# Nanobody mutants at the surface of a Shewanellaceae glutaredoxin

The target was a glutaredoxin from Shewanellaceae, possibly one domain of the full protein. The site comprised loops and neighbouring stretches of strand and helix. All structures and binding effects described here were computed, not measured.

Target sequence: MKNLMLILLLGFCVYQGWQDFGPRPALVPLYDAPYVAVYGRDSCGHTQRLLRELRREGLAPHYFNVDDAEVADSLHERMESQGMSTKRYDLPVVDVNAKFSIRPPLAGVRADLQATN

Starting nanobody sequence: QVQLQESGGGLVQPGGSLRLSCAASGFTFSEYIMSWVRQAPGEGREWVSSIQLYGVYTFYADSVKGRFTIARDNVKNTLYLLMDSLKSDDTAVYYCARGVVKEPDFDSWGQGTQVTVSS

In silico complex, binder last:
């Protein structure tokens, strides 16, 4: 009786540990072709500066304004699937080929995009 | 209004080469990411290659890396795909496609050009 209960409790603890800390599903890219997606606001200086820098290099970023509720909801679902907090985070959030970065410098975005080539 | 016209397809032996062209009109070509997408008989569309606005950044599907070269001429409004070392698996209709910000991958397509690789 005690040994069976202990085995069941240990099995439950291992199962819960695996559920809580096991590998997360890979994030699905937004597009088949390589991309840079920038999530931010028109009023956010960091967002607009990164967009200008990316455009100056001809990288053609996809801009998503998080003031649109559908954009924000979609972003949050994808961030949460990767274990990222959505309660408070800096903008821009950048997605390069299904890799999230928070407020990255231009060089970081370029490196991530080149890594997929 | 947007027009994309592919050309340069044909029948070629394995190991052969082809150069595809796509003439673009009705939009500011230099402001758009351009791509090649192919569709083999009975299959879905497969992304092949993309090129960013200034031609500096190019990307290839693993199945074509080292064999295909994408290029653009923003003066002539023309997209190119140089295909070397062609295999039977490369047989498909090849489409020129224009990238977009808010839609899945592409908003405009050409009519396609047939590439057939057989001995």
């Amino acid at each position: 009786m005690k040994n069976l209960m202990l085995i069941l409790l240990l099995g439950f603890c291992v199962y819960q540990g695996w559920q809580d800390f096991g590998p997360r599903p890979a994030l699905v890219p937004l597009y088949d072709a390589p991309y840079v997606a920038v999530y931010g606001r028109d009023s956010c200086g960091h967002t607009q500066r990164l967009l200008r820098e990316l455009r100056r290099e001809g990288l053609a970023p996809h801009y998503f304004n998080v003031d649109d509720a559908e954009v924000a909801d979609s972003l949050h679902e994808r961030m949460e699937s990767q274990g990222m907090s959505t309660k408070r985070y800096d903008l821009p959030v950048v997605d390069v080929n299904a890799k999230f970065s928070i407020r990255p410098p231009l060089a970081g975005v370029r490196a991530d995009l080149q890594a997929t080539n | 209004q947007v027009q994309l016209q592919e050309s340069g397809g044909g029948l070629v032996q394995p190991g052969g080469s082809l150069r595809l062209s796509c003439a673009a009109s009705g939009f500011t070509f230099s402001e758009y990411i351009m791509s090649w997408v192919r569709q083999a008989p009975g299959e879905g569309r497969e992304w092949v290659s993309s090129i960013q606005l200034y031609g500096v950044y190019t990307f290839y599907a693993d199945s074509v890396k080292g064999r295909f070269t994408i290029a653009r001429d923003n003066v002539k409004n023309t997209l190119y795909l140089l295909m070397d070392s062609l295999k039977s698996d490369d047989t498909a209709v090849y489409y020129c496609a224009r990238g977009v910000v808010k839609e899945p991958d592409f908003d405009s397509w050409g009519q396609g050009t047939q590439v057939t690789v057989s001995s």

Residues are numbered sequentially along each chain, not by an antibody scheme. The starting nanobody, which could not be placed reliably on the target, served as the first running best.

## 1. Y57V

Y57V in CDR2 was predicted to be deleterious. It replaced a large aromatic side chain with a small branched one, but neither design had a dependable pose, so contacts could not explain the result.

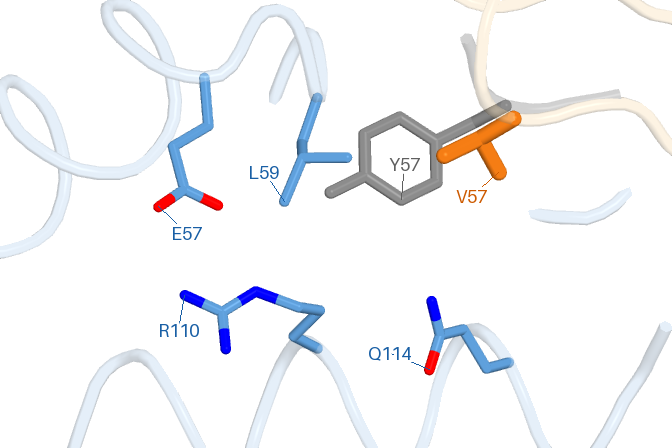
Y57V near target Glu57, Leu59 and Arg110, with the old side chain gray, the new one orange and target residues blue. Here and below, any dashes link polar atoms that lie close in one sampled model; the description keeps to bonds found in a majority of the models.

## 2. L53I/F59Y

Predicted affinity decreased with L53I/F59Y. These conservative CDR2 mutations moved a branch point and added a hydroxyl, respectively. The binding mode remained uncertain, and the starting design stayed the running best.

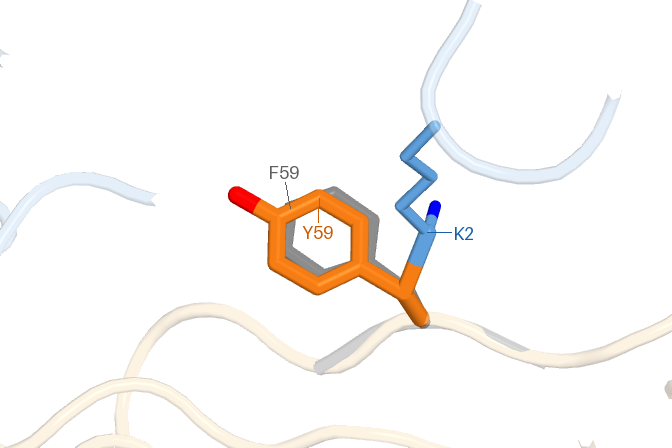
F59Y near target Lys2, with the old binder superimposed on the new pose.

## 3. Q52S/G99N

Q52S/G99N was expected to enhance affinity and became the running best. A defined pose emerged, with binder Ser52 (CDR2) grazing target Gly58 and binder Asn99 (CDR3) grazing target Ala33. Such marginal contacts explained little. The smaller serine may have made room, or replacing glycine may have stiffened CDR3, but the effects were not separated.

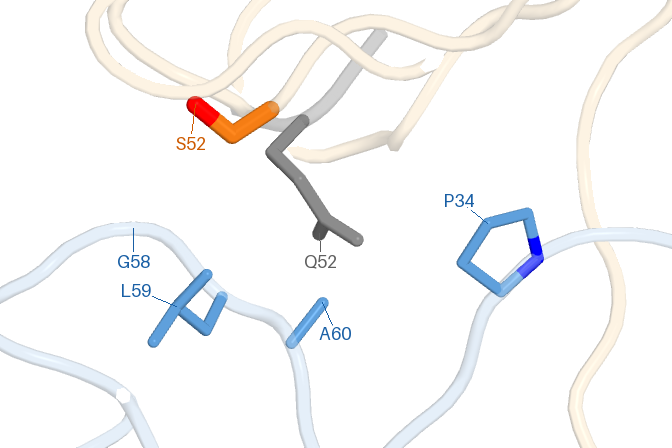
Q52S beside target Pro34, Gly58, Leu59 and Ala60.

## 4. D105E

D105E in CDR3 was predicted to be beneficial and was carried forward. Both acids lay near the like charge of target Asp32, but glutamate also rested against target Tyr31 and hydrogen-bonded to the backbone of target Asp32 and Ala33. Its extra methylene probably supplied the necessary reach.

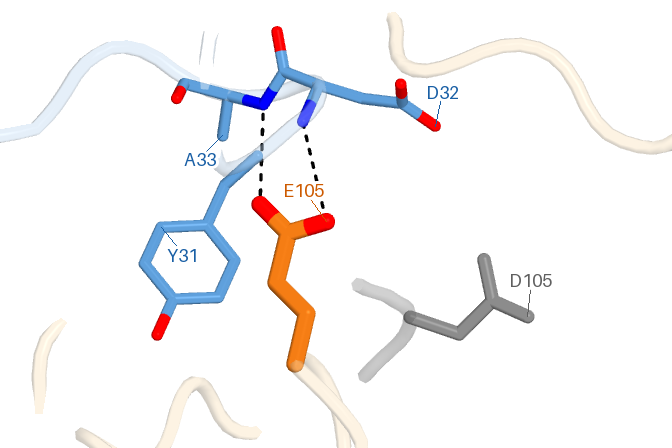
D105E beside target Tyr31, Asp32 and Ala33.

## 5. K102Y

The K102Y mutant was a much poorer predicted binder than the running best. Binder Lys102 had only brushed target His62, yet with tyrosine the pose became uncertain. That slight contact did not account for so large a loss.

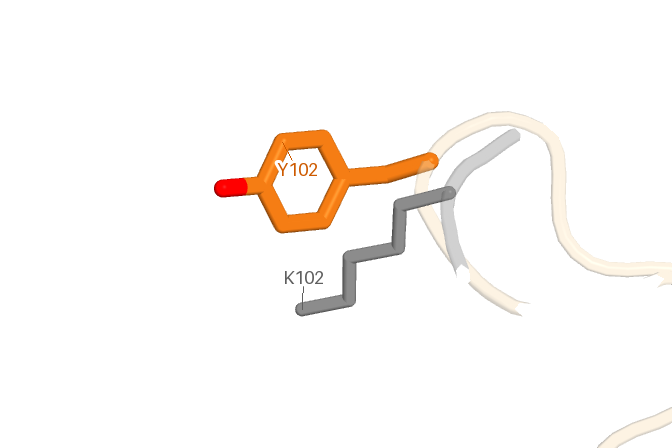
K102Y, with no target residue close enough to be drawn.

## 6. Y54R/Y57F/V101E

Y54R/Y57F/V101E was expected to reduce affinity sharply. In the running best, binder Tyr54 lay against target Glu57 and Gly58, while binder Tyr57 hydrogen-bonded to target Glu57 and packed against it, Leu59 and Arg110. Binder Val101 met target His62 through packing and a backbone hydrogen bond. The mutant had no reliable pose, perhaps because of the missing hydroxyl at binder position 57 or the two new charges.

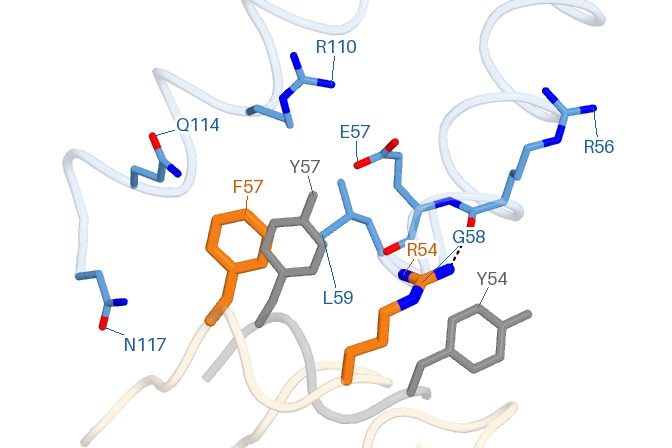
Y57F and Y54R near target Glu57, Gly58, Leu59 and Arg110.

## 7. S52I/V101S

With S52I/V101S, predicted affinity decreased greatly, and no dependable complex was obtained. Isoleucine may have crowded the target loop at Gly58, consistent with the earlier gain when binder position 52 became smaller. Alternatively, serine may have given up valine's packing against target His62.

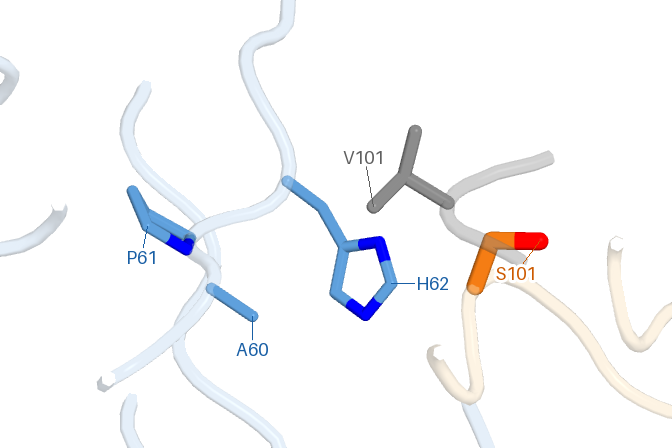
V101S beside target Ala60, Pro61 and His62.

## 8. E105Y

E105Y was predicted to be deleterious. Tyrosine lay against target Tyr31 and Ala33 and removed the like-charge pairing, but lost glutamate's hydrogen bonds to the target backbone. The aromatic contact apparently did not compensate.

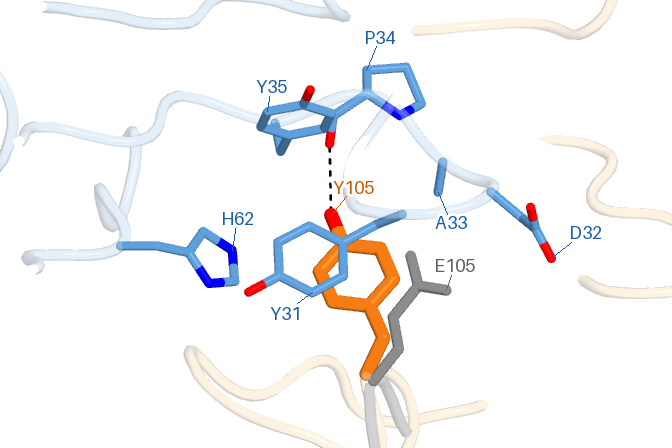
E105Y among target Tyr31, Asp32, Ala33 and Pro34.

## 9. Y54S/Y57F

Y54S/Y57F gave a far poorer predicted binder. The pose shifted, and binder Ser52, Ser54 and the Leu53 backbone hydrogen-bonded to target Glu57. Binder Phe57 lost tyrosine's hydrogen bond while gaining contact with target Leu106 and Leu113. Meanwhile, binder Ile33 left target Ala60, and framework Trp47 left target Ala33 and Pro34. This lost packing may have outweighed the new interactions.

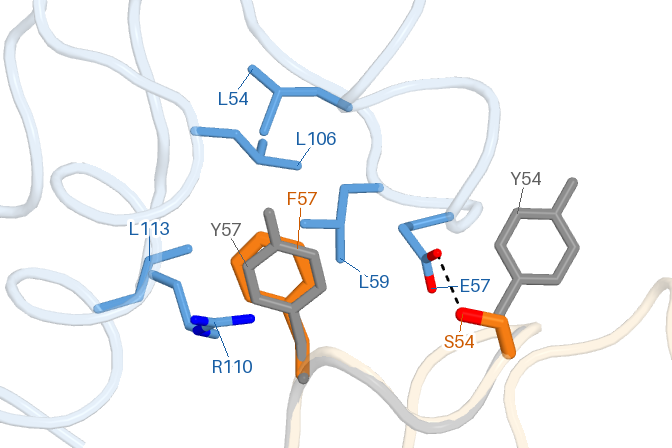
Y57F and Y54S near target Glu57, Leu59, Leu106, Arg110 and Leu113, with the old binder superimposed on the new pose.

## 10. V56G/V100A/E105R

Predicted affinity increased greatly with V56G/V100A/E105R, which became the running best while retaining Q52S/G99N. The mutated residues themselves made little contact. Binder position 56 still had no steady partner, Ala100 skimmed target His62 as valine had, and Arg105 only grazed target Tyr31, without glutamate's hydrogen bonds.

New contacts appeared elsewhere in CDR3. Binder Asn99 hydrogen-bonded to target Tyr31, and binder Pro104 settled against target Leu30 and Tyr31, although binder Val101 lost its packing with target His62. A better-seated loop and relief of repulsion from target Asp32 were plausible causes, but no single mutation could be credited.

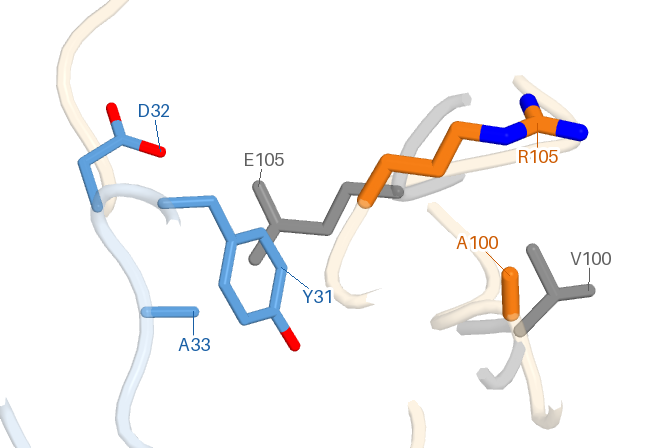
E105R and V100A with target Tyr31, Asp32 and Ala33.

## 11. I33P/Y54R/F106L

I33P/Y54R/F106L was predicted to be strongly deleterious. Binder Pro33 in CDR1 kept contact with target Ala60. Binder Arg54 exchanged tyrosine's packing against target Glu57 and Gly58 for a hydrogen bond to the backbone of target Arg56, while binder Leu106 retained target Tyr31 but lost Ala33. Removing two aromatic surfaces probably contributed.

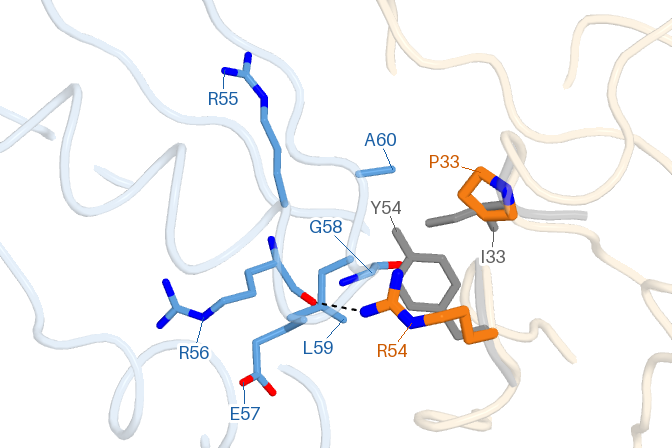
Y54R and I33P along target Arg55 to Ala60.

## 12. F59T

F59T was expected to reduce affinity substantially. Binder Phe59 had nestled against target Pro34, Leu113 and Asn117, and the mutant could not be placed with confidence. Threonine was probably too small and polar to span this patch between loop and helix.

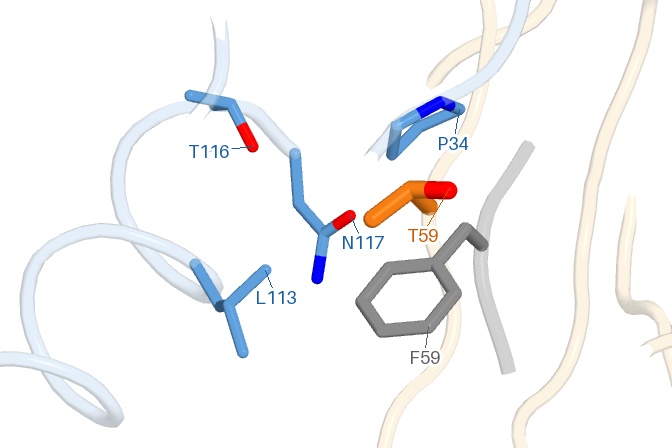
F59T facing target Pro34, Leu113, Thr116 and Asn117.

## 13. Y54H/F59D/E103H

The Y54H/F59D/E103H mutant was a much poorer predicted binder, with an unresolved pose. Binder Glu103 had only skimmed target His62, whereas Tyr54 and Phe59 had both packed against the target. Aspartate seemed ill suited to nonpolar target Pro34 and Leu113, in line with F59T, although either histidine could also have contributed.

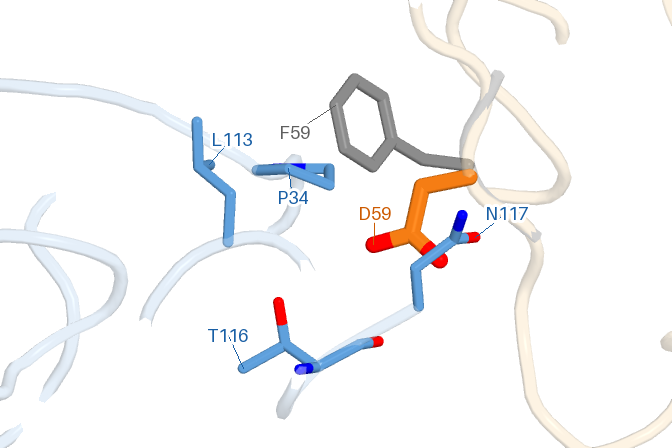
F59D near target Pro34, Leu113 and Asn117, with the mutant superimposed on the earlier pose.

## 14. S50M/L53H/P104L

Predicted affinity decreased steeply with S50M/L53H/P104L, and no trustworthy pose remained. Binder Ser50 had lightly touched target Ala33 and Pro34, and binder Leu53 had met target Gly58 through packing and a hydrogen bond between backbones. Binder Pro104 had sat among target Leu30, Tyr31, His62 and Phe64. Added bulk or loss of the rigid proline may have disrupted this fit.

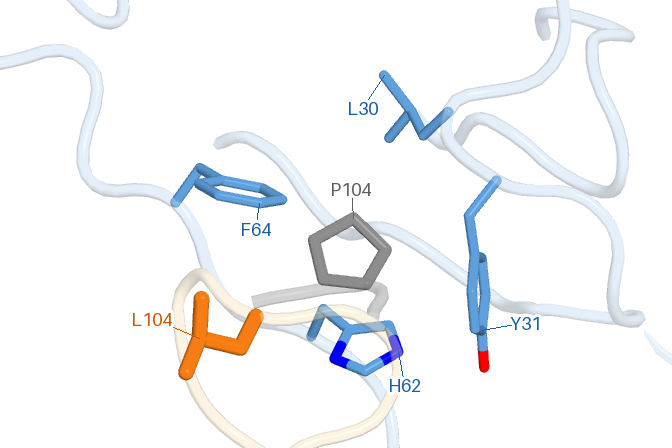
P104L near target Leu30, Tyr31, His62 and Phe64, with the mutant superimposed on the earlier pose.

## 15. Y57F/F59Y/R105E

Y57F/F59Y/R105E was predicted to be highly deleterious and left the binding mode uncertain. It removed the hydroxyl available to target Glu57, added one at the position facing target Pro34 and Leu113, and restored an acid where one had lain near target Asp32. Any of these could have contributed.

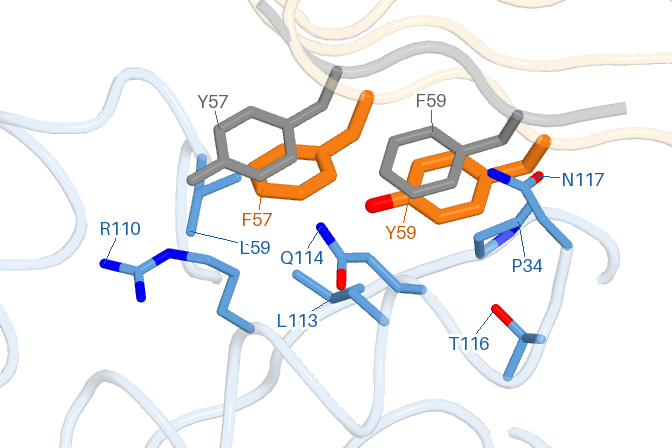
F59Y and Y57F with target Pro34, Leu59, Arg110, Leu113 and Asn117.

## 16. T58Q

T58Q in CDR2 was predicted to be neutral and was not carried forward. Both residues hydrogen-bonded to target Asn117 through their own backbone, which probably explained why the side chain mattered little.

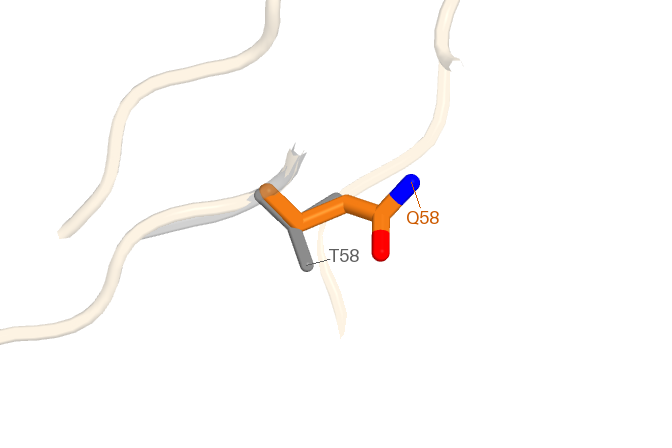
T58Q, with no target residue near enough to be shown.

## 17. L53F/P104I

L53F/P104I was expected to reduce affinity greatly, and the mutant lacked a reliable pose. Both replacements were hydrophobic, so nonpolar character alone appeared insufficient. As with mutant 14, the fit of binder Leu53 against target Gly58, or of binder Pro104 among the residues around target Tyr31, may have depended on shape.

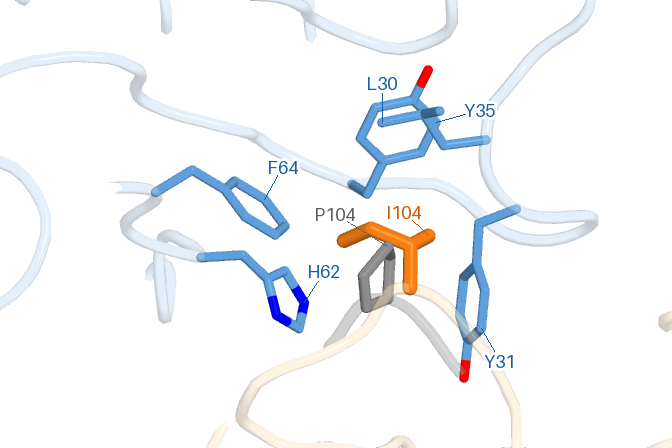
P104I among target Leu30, Tyr31, His62 and Phe64.

## 18. R105L

R105L produced a far poorer predicted binder. Leucine packed against target Tyr31, which arginine had only grazed, but binder Asn99 lost its hydrogen bond to that residue. Binder Trp47 and Tyr57 also lost contact with target Asp32 and Arg110, respectively. Arginine may therefore have supported the wider pose, possibly through attraction to target Asp32.

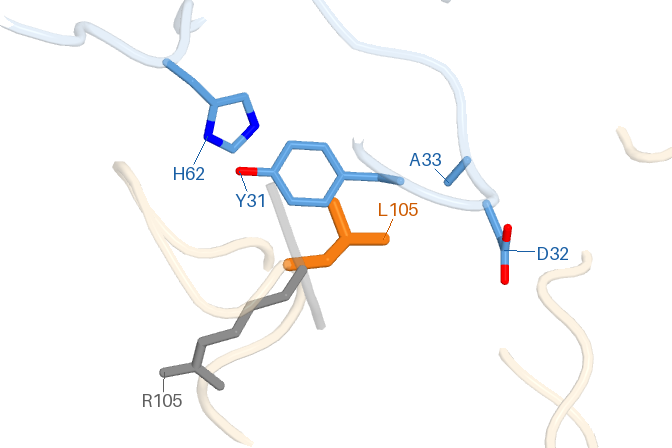
R105L beside target Tyr31, Asp32, Ala33 and His62.

## Overall best design and target preferences

Mutant 10 was the best overall and a far better predicted binder than the start, from which it differed by Q52S/V56G/G99N/V100A/D105R. Its interface was modelled with confidence.

Final nanobody sequence: QVQLQESGGGLVQPGGSLRLSCAASGFTFSEYIMSWVRQAPGEGREWVSSISLYGGYTFYADSVKGRFTIARDNVKNTLYLLMDSLKSDDTAVYYCARNAVKEPRFDSWGQGTQVTVSS

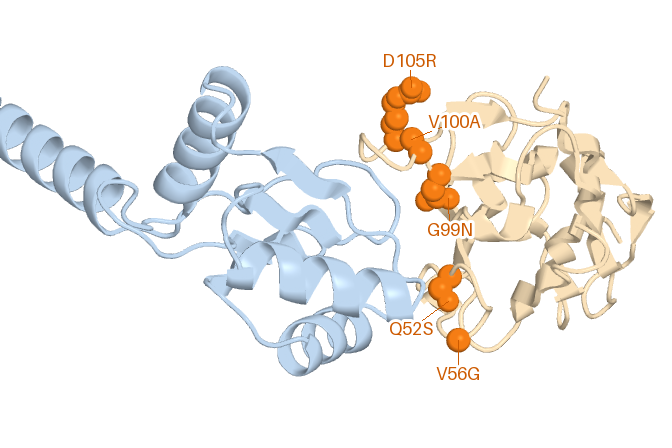
The whole final complex, with the target pale blue, the binder pale orange and side chains that differ from the start as orange spheres.

The predictions favored an interface carried mainly by CDR2 and CDR3. In CDR2, the clearest preference was for phenylalanine at position 59, against target Pro34, Leu113 and Asn117. They also favored binder Leu53 and Tyr54 against target Gly58, and a tyrosine at position 57 that both packed and hydrogen-bonded to target Glu57, although that evidence came mostly from combined mutations. Binder position 58 bonded through its backbone and tolerated glutamine.

In CDR3, the favored arrangement surrounded target Tyr31 with a hydrogen-bonding Asn99, a compact Pro104 and an aromatic Phe106, while the Val101 backbone bonded to target His62. Long, charged side chains were preferred at binder positions 102 (lysine) and 105 (arginine), despite little direct contact. Small residues at binder positions 52, 56 and 100 accompanied gains but were never tested alone. Outside these loops, binder Ile33 covered target Ala60, framework Trp47 covered target Asp32 to Pro34, and framework Lys65 bonded to the backbone of target Asn117.

The predictions argued against replacing the binder's interface aromatics, altering Leu53 and Pro104 together, or placing tyrosine at 102 or tyrosine or leucine at 105. They disfavored new local contacts that came at the expense of packing and hydrogen bonds elsewhere.